Engineer: The target is the UPF0147 protein ENV19_04520 from the TACK group, or possibly one domain of it.

Its sequence is: MSKTTRKKDLENEEKIVRAIEMLSFVVNDVTTPRNIRNSIKEVINNLSKKNTTPGIRAAAAINVLDEISQDPNLSTISRTRIWSSLTLLEDIKD

The starting design is a 91-residue minibinder: SHDLEEALRLARRLNSRLARRARDAYAILQALKAALRRKRGGGDDDADADAGANAAVNFADIANLDADELEEFIAANYYILDYLKRKLLNQ

A model of the two together, with the target as the first chain:
Amino acid sequence: MSKTTRKKDLENEEKIVRAIEMLSFVVNDVTTPRNIRNSIKEVINNLSKKNTTPGIRAAAAINVLDEISQDPNLSTISRTRIWSSLTLLEDIKD
Amino acid sequence: SHDLEEALRLARRLNSRLARRARDAYAILQALKAALRRKRGGGDDDADADAGANAAVNFADIANLDADELEEFIAANYYILDYLKRKLLNQ
């Protein structure tokens, strides 16, 4: 049981790391509106804290990112990156 | 039965959002594939006409990508669409 739990935790954290990488590209894109960059920075910070389970952190991030992904001012590439991060986070199971 | 009705309304709203994301990702995928074909010396095809009607697609964003970047985003959109298809079929 502990080996299975540890493997699941590693897989979940890897998905979070990959999601943060995708989100960081959006934050670093100068064409991204400032309010969106600030919101994504906060999402990255909360995903990184590790003070709650990966599932709890992912659920909070998903709510914010889903709303951001619908913003018409996002570039096509940044929207794809946010969708990729959502796909990773939505697959996390505690 | 009020709880059931609310759950059904929330499920329909989620399906609407996922369906829209799938439509937009599909249009973006077609535009990326057309752009990759053009960089490889292929002729124009009808994929641009279909993708050009979707507001989610900004061709200027795509035009600046090199072939490796185009392949990366093509793969990303296939991954996104595969997930959304499974999610929508299982709801």
């Amino acid at each position: 049981m502990s080996k299975t739990t540890r493997k699941k935790d590693l897989e979940n954290e890897e998905k979070i790391v990959r999601a943060i990488e995708m989100l960081s590209f959006v934050v670093n894109d100068v064409t991204t509106p400032r309010n969106i960059r600030n919101s994504i920075k906060e999402v990255i910070n909360n995903l990184s804290k590790k003070n709650t389970t990966p599932g709890i952190r992912a659920a909070a991030a998903i709510n914010v990112l889903d709303e951001i992904s619908q913003d018409p001012n996002l570039s096509t590439i940044s929207r794809t990156r946010i969708w990729s991060s959502l796909t990773l986070l939505e697959d996390i199971k505690d | 039965s009020h709880d059931l009705e609310e759950a059904l309304r929330l499920a329909r709203r989620l399906n609407s959002r996922l369906a829209r994301r799938a439509r937009d990702a599909y249009a973006i995928l077609q535009a990326l594939k057309a752009a990759l074909r053009r960089k490889r010396g292929g002729g124009d095809d009808d994929a641009d006409a279909d993708a050009g009607a979707n507001a989610a697609v900004n061709f200027a964003d795509i035009a600046n990508l090199d072939a490796d970047e185009l392949e990366e985003f093509i793969a990303a959109n296939y991954y996104i669409l595969d997930y959304l298809k499974r999610k929508l079929l299982n709801q």

How does it sit on the target?

Analyst: The structures and binding changes discussed here are all computed predictions, not experimental observations. The binder lies against a mostly helical site. From its helix 2, Arg21, Asp24, Ala25 and Ile28 gather around target Trp83. Arg21 also forms salt bridges with target Asp66 and Glu90, while binder Arg17 pairs with that same Asp66 and binder Arg20 hydrogen-bonds to target Gln70.

Binder loop residues Ala56 and Asn58, along with Asp61 in helix 3, hydrogen-bond to target Thr76, and binder Leu65 rests on target Ile77. Helix 4 lays Phe73, Tyr79, Ile80 and Tyr83 along the target stretch from Ile77 to Glu90.

Engineer: That design is our first template, meaning the best so far, and every edit is to the binder. What does Asp61 to Val do?

Analyst: It gives a poorer predicted binder. Asp61 touches target Ser75 and Thr76 and hydrogen-bonds to the threonine's backbone and side chain. Valine only lies against target Ile77, which probably cannot repay the lost polar contacts.

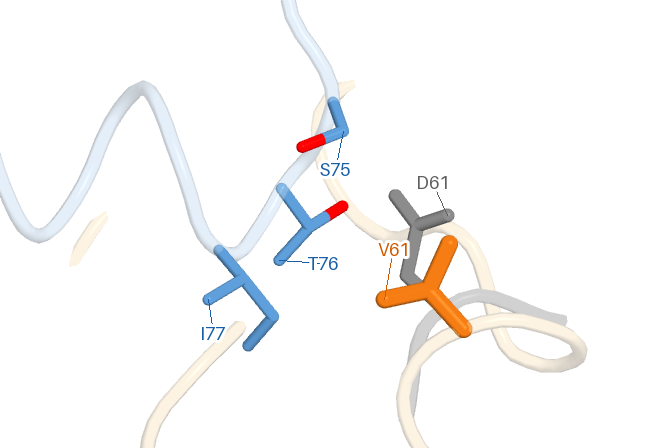
Asp61 to Val, with the old side chain in gray, the new in orange, and target Ser75, Thr76 and Ile77 in blue. In every panel, a dashed line is a polar contact in that particular model; the text goes by what most predictions agree on, which may be fewer bonds.

Engineer: What about Arg21 to Gly, in helix 2?

Analyst: That is a far poorer predicted binder, with no reliable bound arrangement. Glycine has neither the charge to pair with target Asp66 and Glu90 nor a side chain to cover Trp83, and it may loosen the helix too.

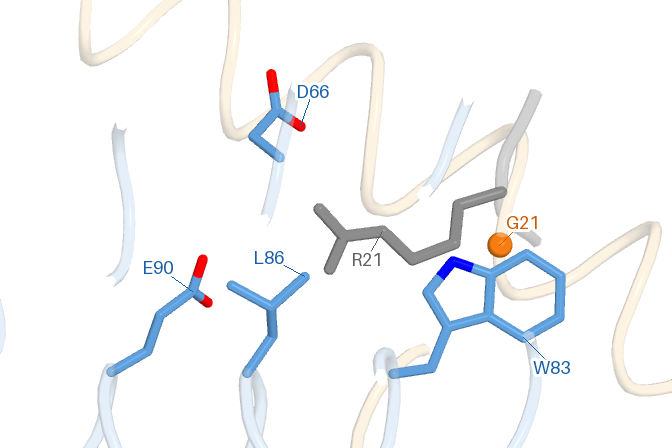
Arg21 to Gly, beside target Asp66, Trp83, Leu86 and Glu90.

Engineer: And Ile80 to Val, in helix 4?

Analyst: Predicted binding is about the same, so the template stays. The shorter side chain keeps target Trp83 but lets go of Ser84, while binder Asn77 gains a hydrogen bond to target Thr80. A small trim seems tolerable here.

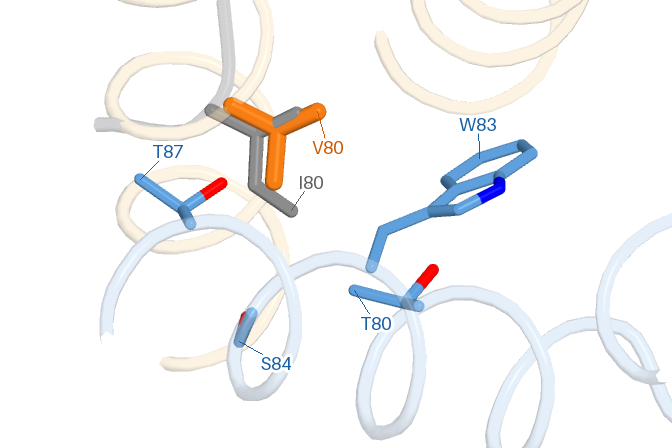
Ile80 to Val, with target Thr80, Trp83, Ser84 and Thr87.

Engineer: How does the loop edit Val57 to Phe fare?

Analyst: It makes neither a better nor a poorer predicted binder and is not kept. Valine only grazes target Thr76, whereas the ring reaches target Arg79. Binder Asn77 again bonds to target Thr80, but binder Ala56 loses its backbone hydrogen bond to target Thr76, so gains and losses may cancel.

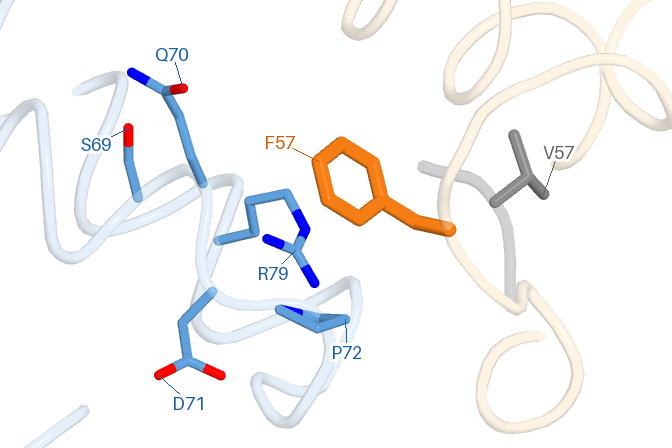
Val57 to Phe, with the old binder laid onto the new pose, near target Gln70, Pro72 and Arg79.

Engineer: What happens next door, with Asn58 to Asp?

Analyst: The result is a comparable predicted binder, and the template stands. The hydrogen bond to target Thr76 survives, as suits a backbone contact. Binder Asp61 shifts toward target Ile77, touching it and bonding to its backbone, while giving up Ser75 and the bond to the Thr76 side chain. Binder Arg21 loses its salt bridge to target Glu90, with no evident net cost.

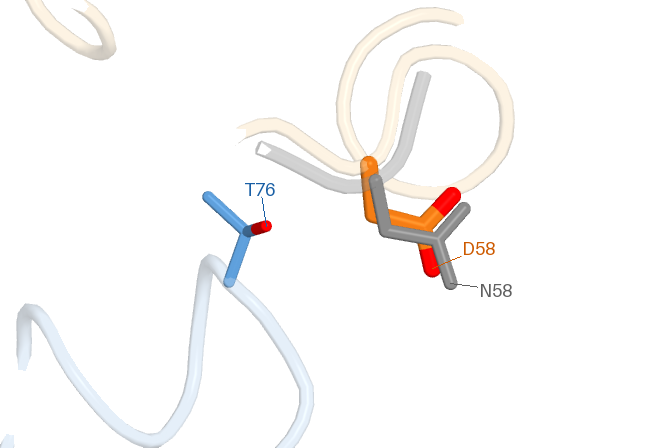
Asn58 to Asp, next to target Thr76.

Engineer: Suppose Arg21 to Lys comes together with Ile62 to Asp.

Analyst: The pair yields a much poorer predicted binder that cannot be placed on the target with confidence. Lysine keeps the charge but lacks arginine's broad guanidinium group, which may be needed between target Asp66 and Glu90. The other edit puts a charge in helix 3 where isoleucine only brushed target Thr76. This trial cannot divide the blame.

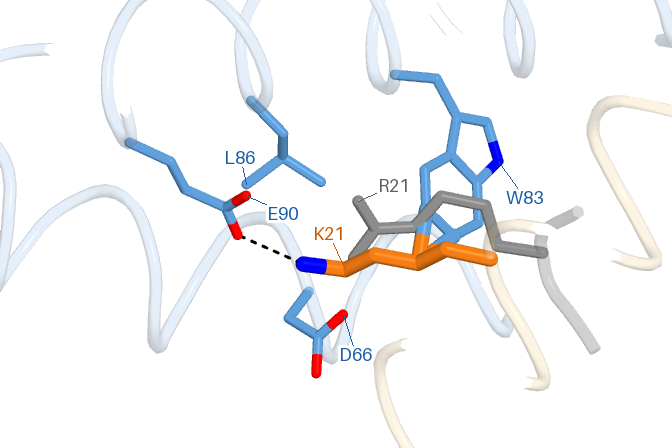
Arg21 to Lys, among target Asp66, Trp83, Leu86 and Glu90.

Engineer: What comes of Ala25 to Met, in helix 2?

Analyst: A poorer predicted binder. Both residues lie against target Trp83, so the contacts alone do not explain it. The long, flexible methionine may be more than the space beside the ring comfortably holds.

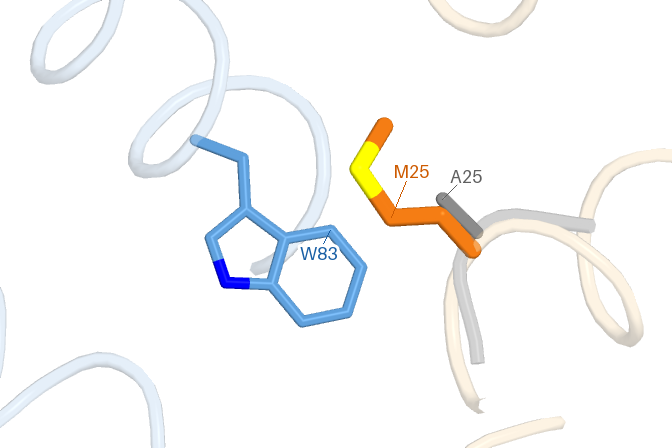
Ala25 to Met, against target Trp83.

Engineer: And Arg21 to Ala combined with Asn58 to Arg?

Analyst: This variant is a far poorer predicted binder, and its placement is uncertain. Alanine cannot form the salt bridges to target Asp66 and Glu90 and offers little to Trp83. That fits the glycine result, though the new arginine in the loop by target Thr76 could also contribute.

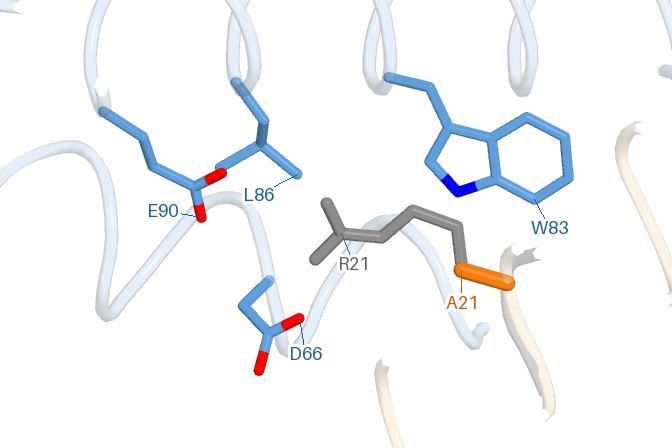
Arg21 to Ala, with the variant laid onto the earlier design's pose, near target Asp66, Trp83, Leu86 and Glu90.

Engineer: What does Phe73 to Ser do in helix 4?

Analyst: It makes a better predicted binder and becomes the template. Phenylalanine covers target Ile77, Thr80 and Arg81, while serine hardly reaches Ile77. Elsewhere, binder Arg20 settles against target Gln70 and binder Asn77 bonds to target Thr80. That bond also appeared in trials with no benefit, so it is unlikely to be the whole reason. Perhaps removing the bulky ring lets the helices seat more comfortably.

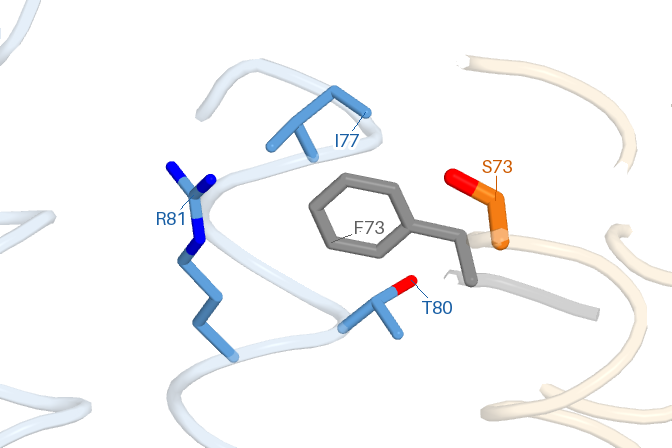
Phe73 to Ser, facing target Ile77, Thr80 and Arg81.

Engineer: With Ser73 in place, how about Tyr83 to Gln?

Analyst: Predicted binding barely moves, and tyrosine stays. In this template it rests on target Thr87 and hydrogen-bonds to Glu90. Glutamine keeps only the Thr87 contact, suggesting that neither the ring nor that bond is essential.

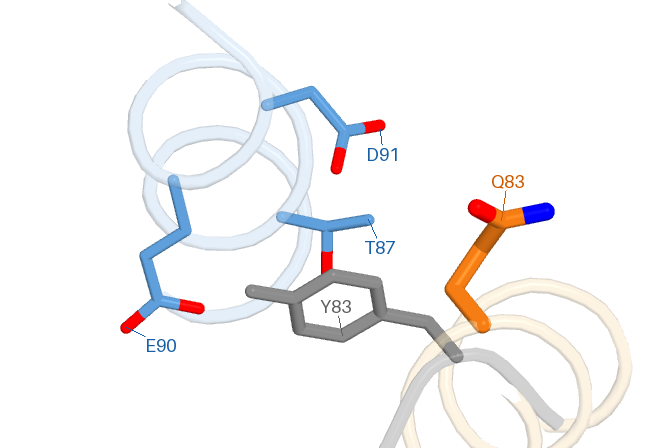
Tyr83 to Gln, with target Thr87, Glu90 and Asp91.

Engineer: And Asp61 to Gly?

Analyst: Glycine leaves a poorer predicted binder. The contact with target Ser75 and the hydrogen bonds to Thr76 vanish, and a new bond from binder Asn58 to the backbone of target Pro72 does not compensate. Together with the valine result, this suggests that aspartate's polar grip matters.

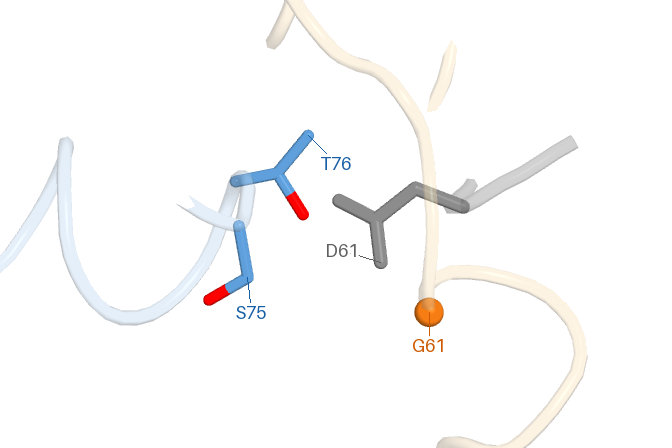
Asp61 to Gly, beside target Ser75 and Thr76.

Engineer: What follows from Ala76 to Ile, in helix 4?

Analyst: A much poorer predicted binder. Alanine skims target Thr80 and Ser84, and isoleucine adds only a faint touch on Met22. Over in helix 2, binder Arg17, Arg20 and Arg21 lose their packing against target Asp66, Gln70 and Leu86, respectively. The added bulk may tilt the binder away from those residues.

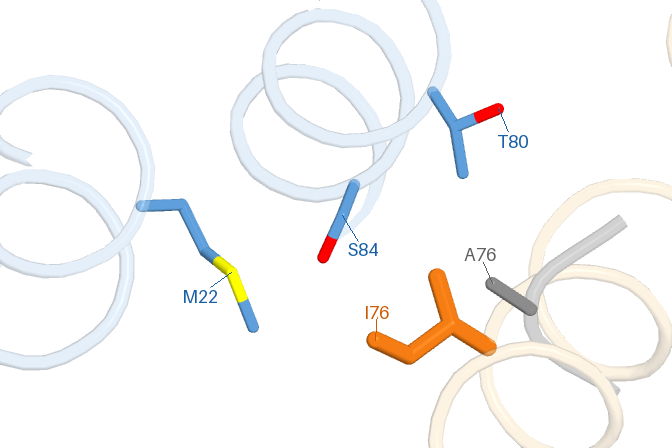
Ala76 to Ile, near target Met22, Thr80 and Ser84.

Engineer: How do Arg20 to Met and Asn77 to Ile do together?

Analyst: They give a similar predicted binder, and neither is carried forward. Methionine loses arginine's contact with target Gln70 and finds no lasting partner. Isoleucine replaces the hydrogen bond to target Thr80 with nonpolar packing. Both positions may be tolerant, or the effects may offset each other.

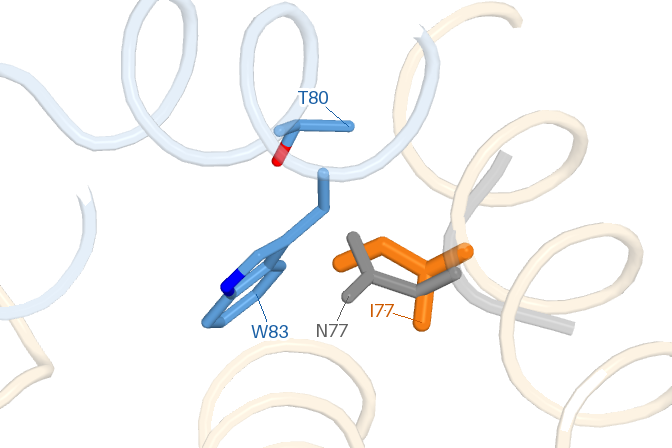
Asn77 to Ile, with target Thr80 and Trp83.

Engineer: What about Arg21 to Pro?

Analyst: It is a far poorer predicted binder, with no dependable pose. The template's arginine bridges target Asp66 and Glu90 and lies across Trp83 and Leu86. Proline has neither that charge nor that reach, and probably distorts helix 2 as well.

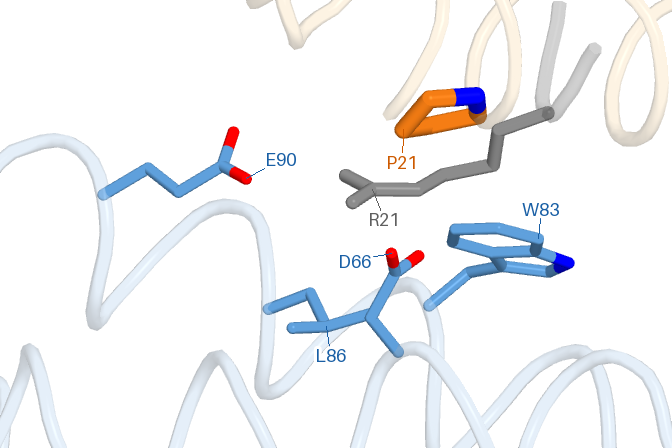
Arg21 to Pro, beside target Asp66, Trp83, Leu86 and Glu90.

Engineer: And Ala25 to Val?

Analyst: Valine produces a better predicted binder and joins Ser73 in the template. Its partner is still target Trp83. A compact, branched side chain plausibly offers the ring more nonpolar surface than alanine, without methionine's length.

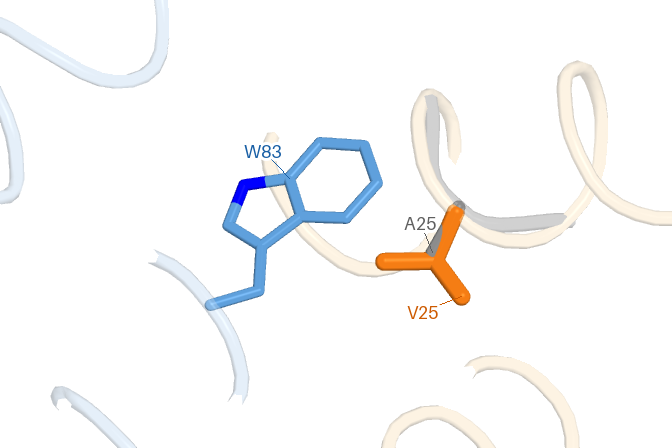
Ala25 to Val, against target Trp83.

Engineer: From there, what does Val25 to Leu do?

Analyst: The design becomes a far poorer predicted binder, so valine stays. Leucine still meets target Trp83, but binder Arg20 comes off target Gln70 while binder Asp61 gains packing on target Thr76. As with methionine, a longer side chain may not fit beside the ring.

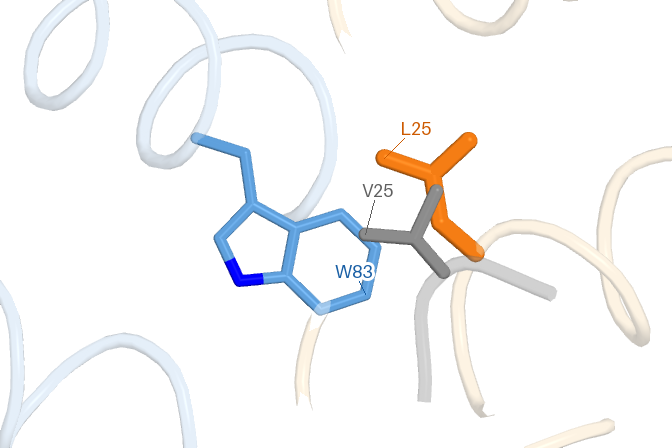
Val25 to Leu, next to target Trp83.

Engineer: What happens with Leu18 to His plus Ser73 to Thr?

Analyst: Together they make a better predicted binder, and both enter the template. In helix 2, leucine scarcely reaches target Glu90, whereas histidine lies against it and hydrogen-bonds to it, a natural match for a carboxylate. Serine only brushes target Thr76, Ile77 and Thr80, but threonine, with its extra methyl, rests on Thr80. Binder Glu69 also gains contact with target Ile77. Either edit, or both, could be responsible.

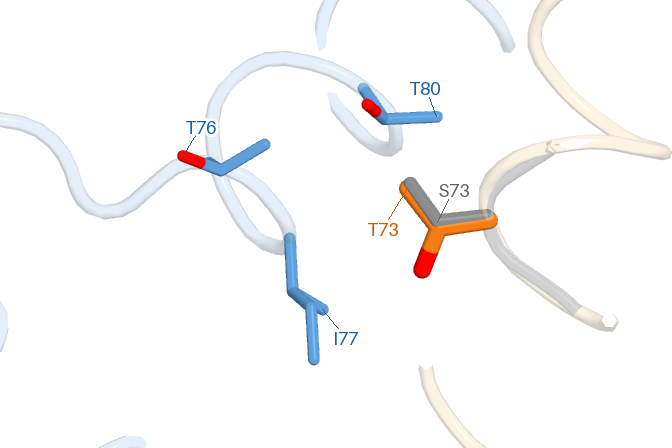
Ser73 to Thr, facing target Thr76, Ile77 and Thr80.

Engineer: And Asp24 to Gln, in helix 2?

Analyst: That gives a poorer predicted binder and is dropped. Both side chains lie against target Trp83, so the contacts leave the difference unexplained.

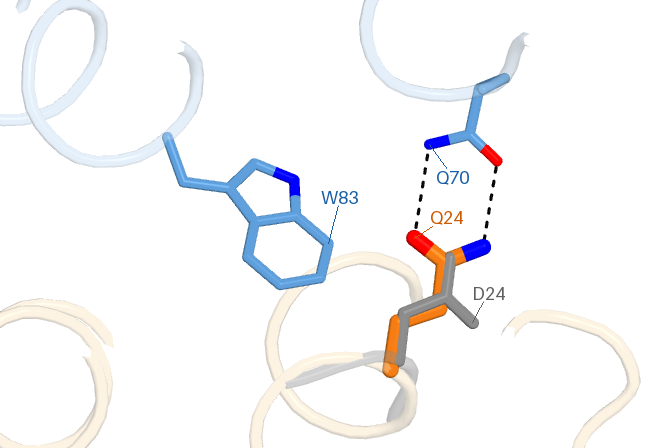
Asp24 to Gln, with target Gln70 and Trp83.

Engineer: Which design comes out best overall?

Analyst: The one carrying Leu18 to His, Ala25 to Val and Phe73 to Thr, the last reached by way of serine. It is a far better predicted binder than the start, and its interface is modelled with confidence.

Its sequence is: SHDLEEALRLARRLNSRHARRARDVYAILQALKAALRRKRGGGDDDADADAGANAAVNFADIANLDADELEETIAANYYILDYLKRKLLNQ

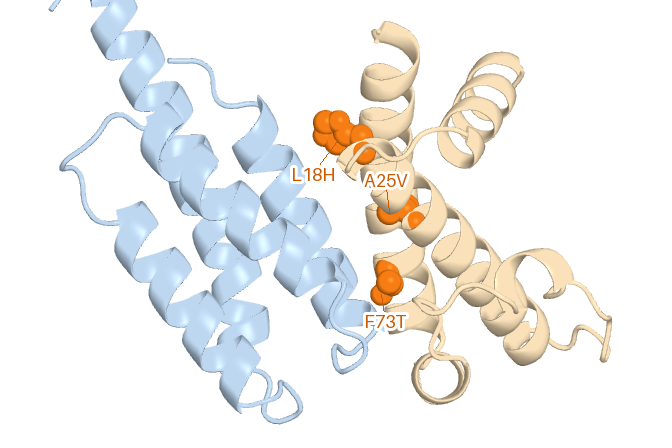
The whole final complex, with the target in pale blue, the binder in pale orange and the side chains that differ from the start as orange spheres.

Engineer: So what does this target want from a binder?

Analyst: The predictions favor a close fit around target Trp83, with polar partners for the nearby Asp66 and Glu90. Binder Arg21 serves both needs, and every variant lacking it, whether edited alone or in a pair, is a far poorer predicted binder. Beside the tryptophan, they favor valine at binder position 25, aspartate over glutamine at 24, and either isoleucine or valine at 80.

Toward target Thr76, they favor a hydrogen-bonding aspartate at binder position 61. Position 73 does better with a small polar side chain than with phenylalanine, and the best design combines threonine there with a histidine at 18 that reaches target Glu90. Binder positions 57, 58 and 83 accept the substitutions tried, as do 20 and 77 when changed together.

The edits to avoid, by these predictions, are those that remove binder Arg21 or Asp61, put leucine or methionine at 25, or enlarge Ala76 to isoleucine. On this surface, a side chain of the fitting size appears to count for more than added hydrophobic bulk.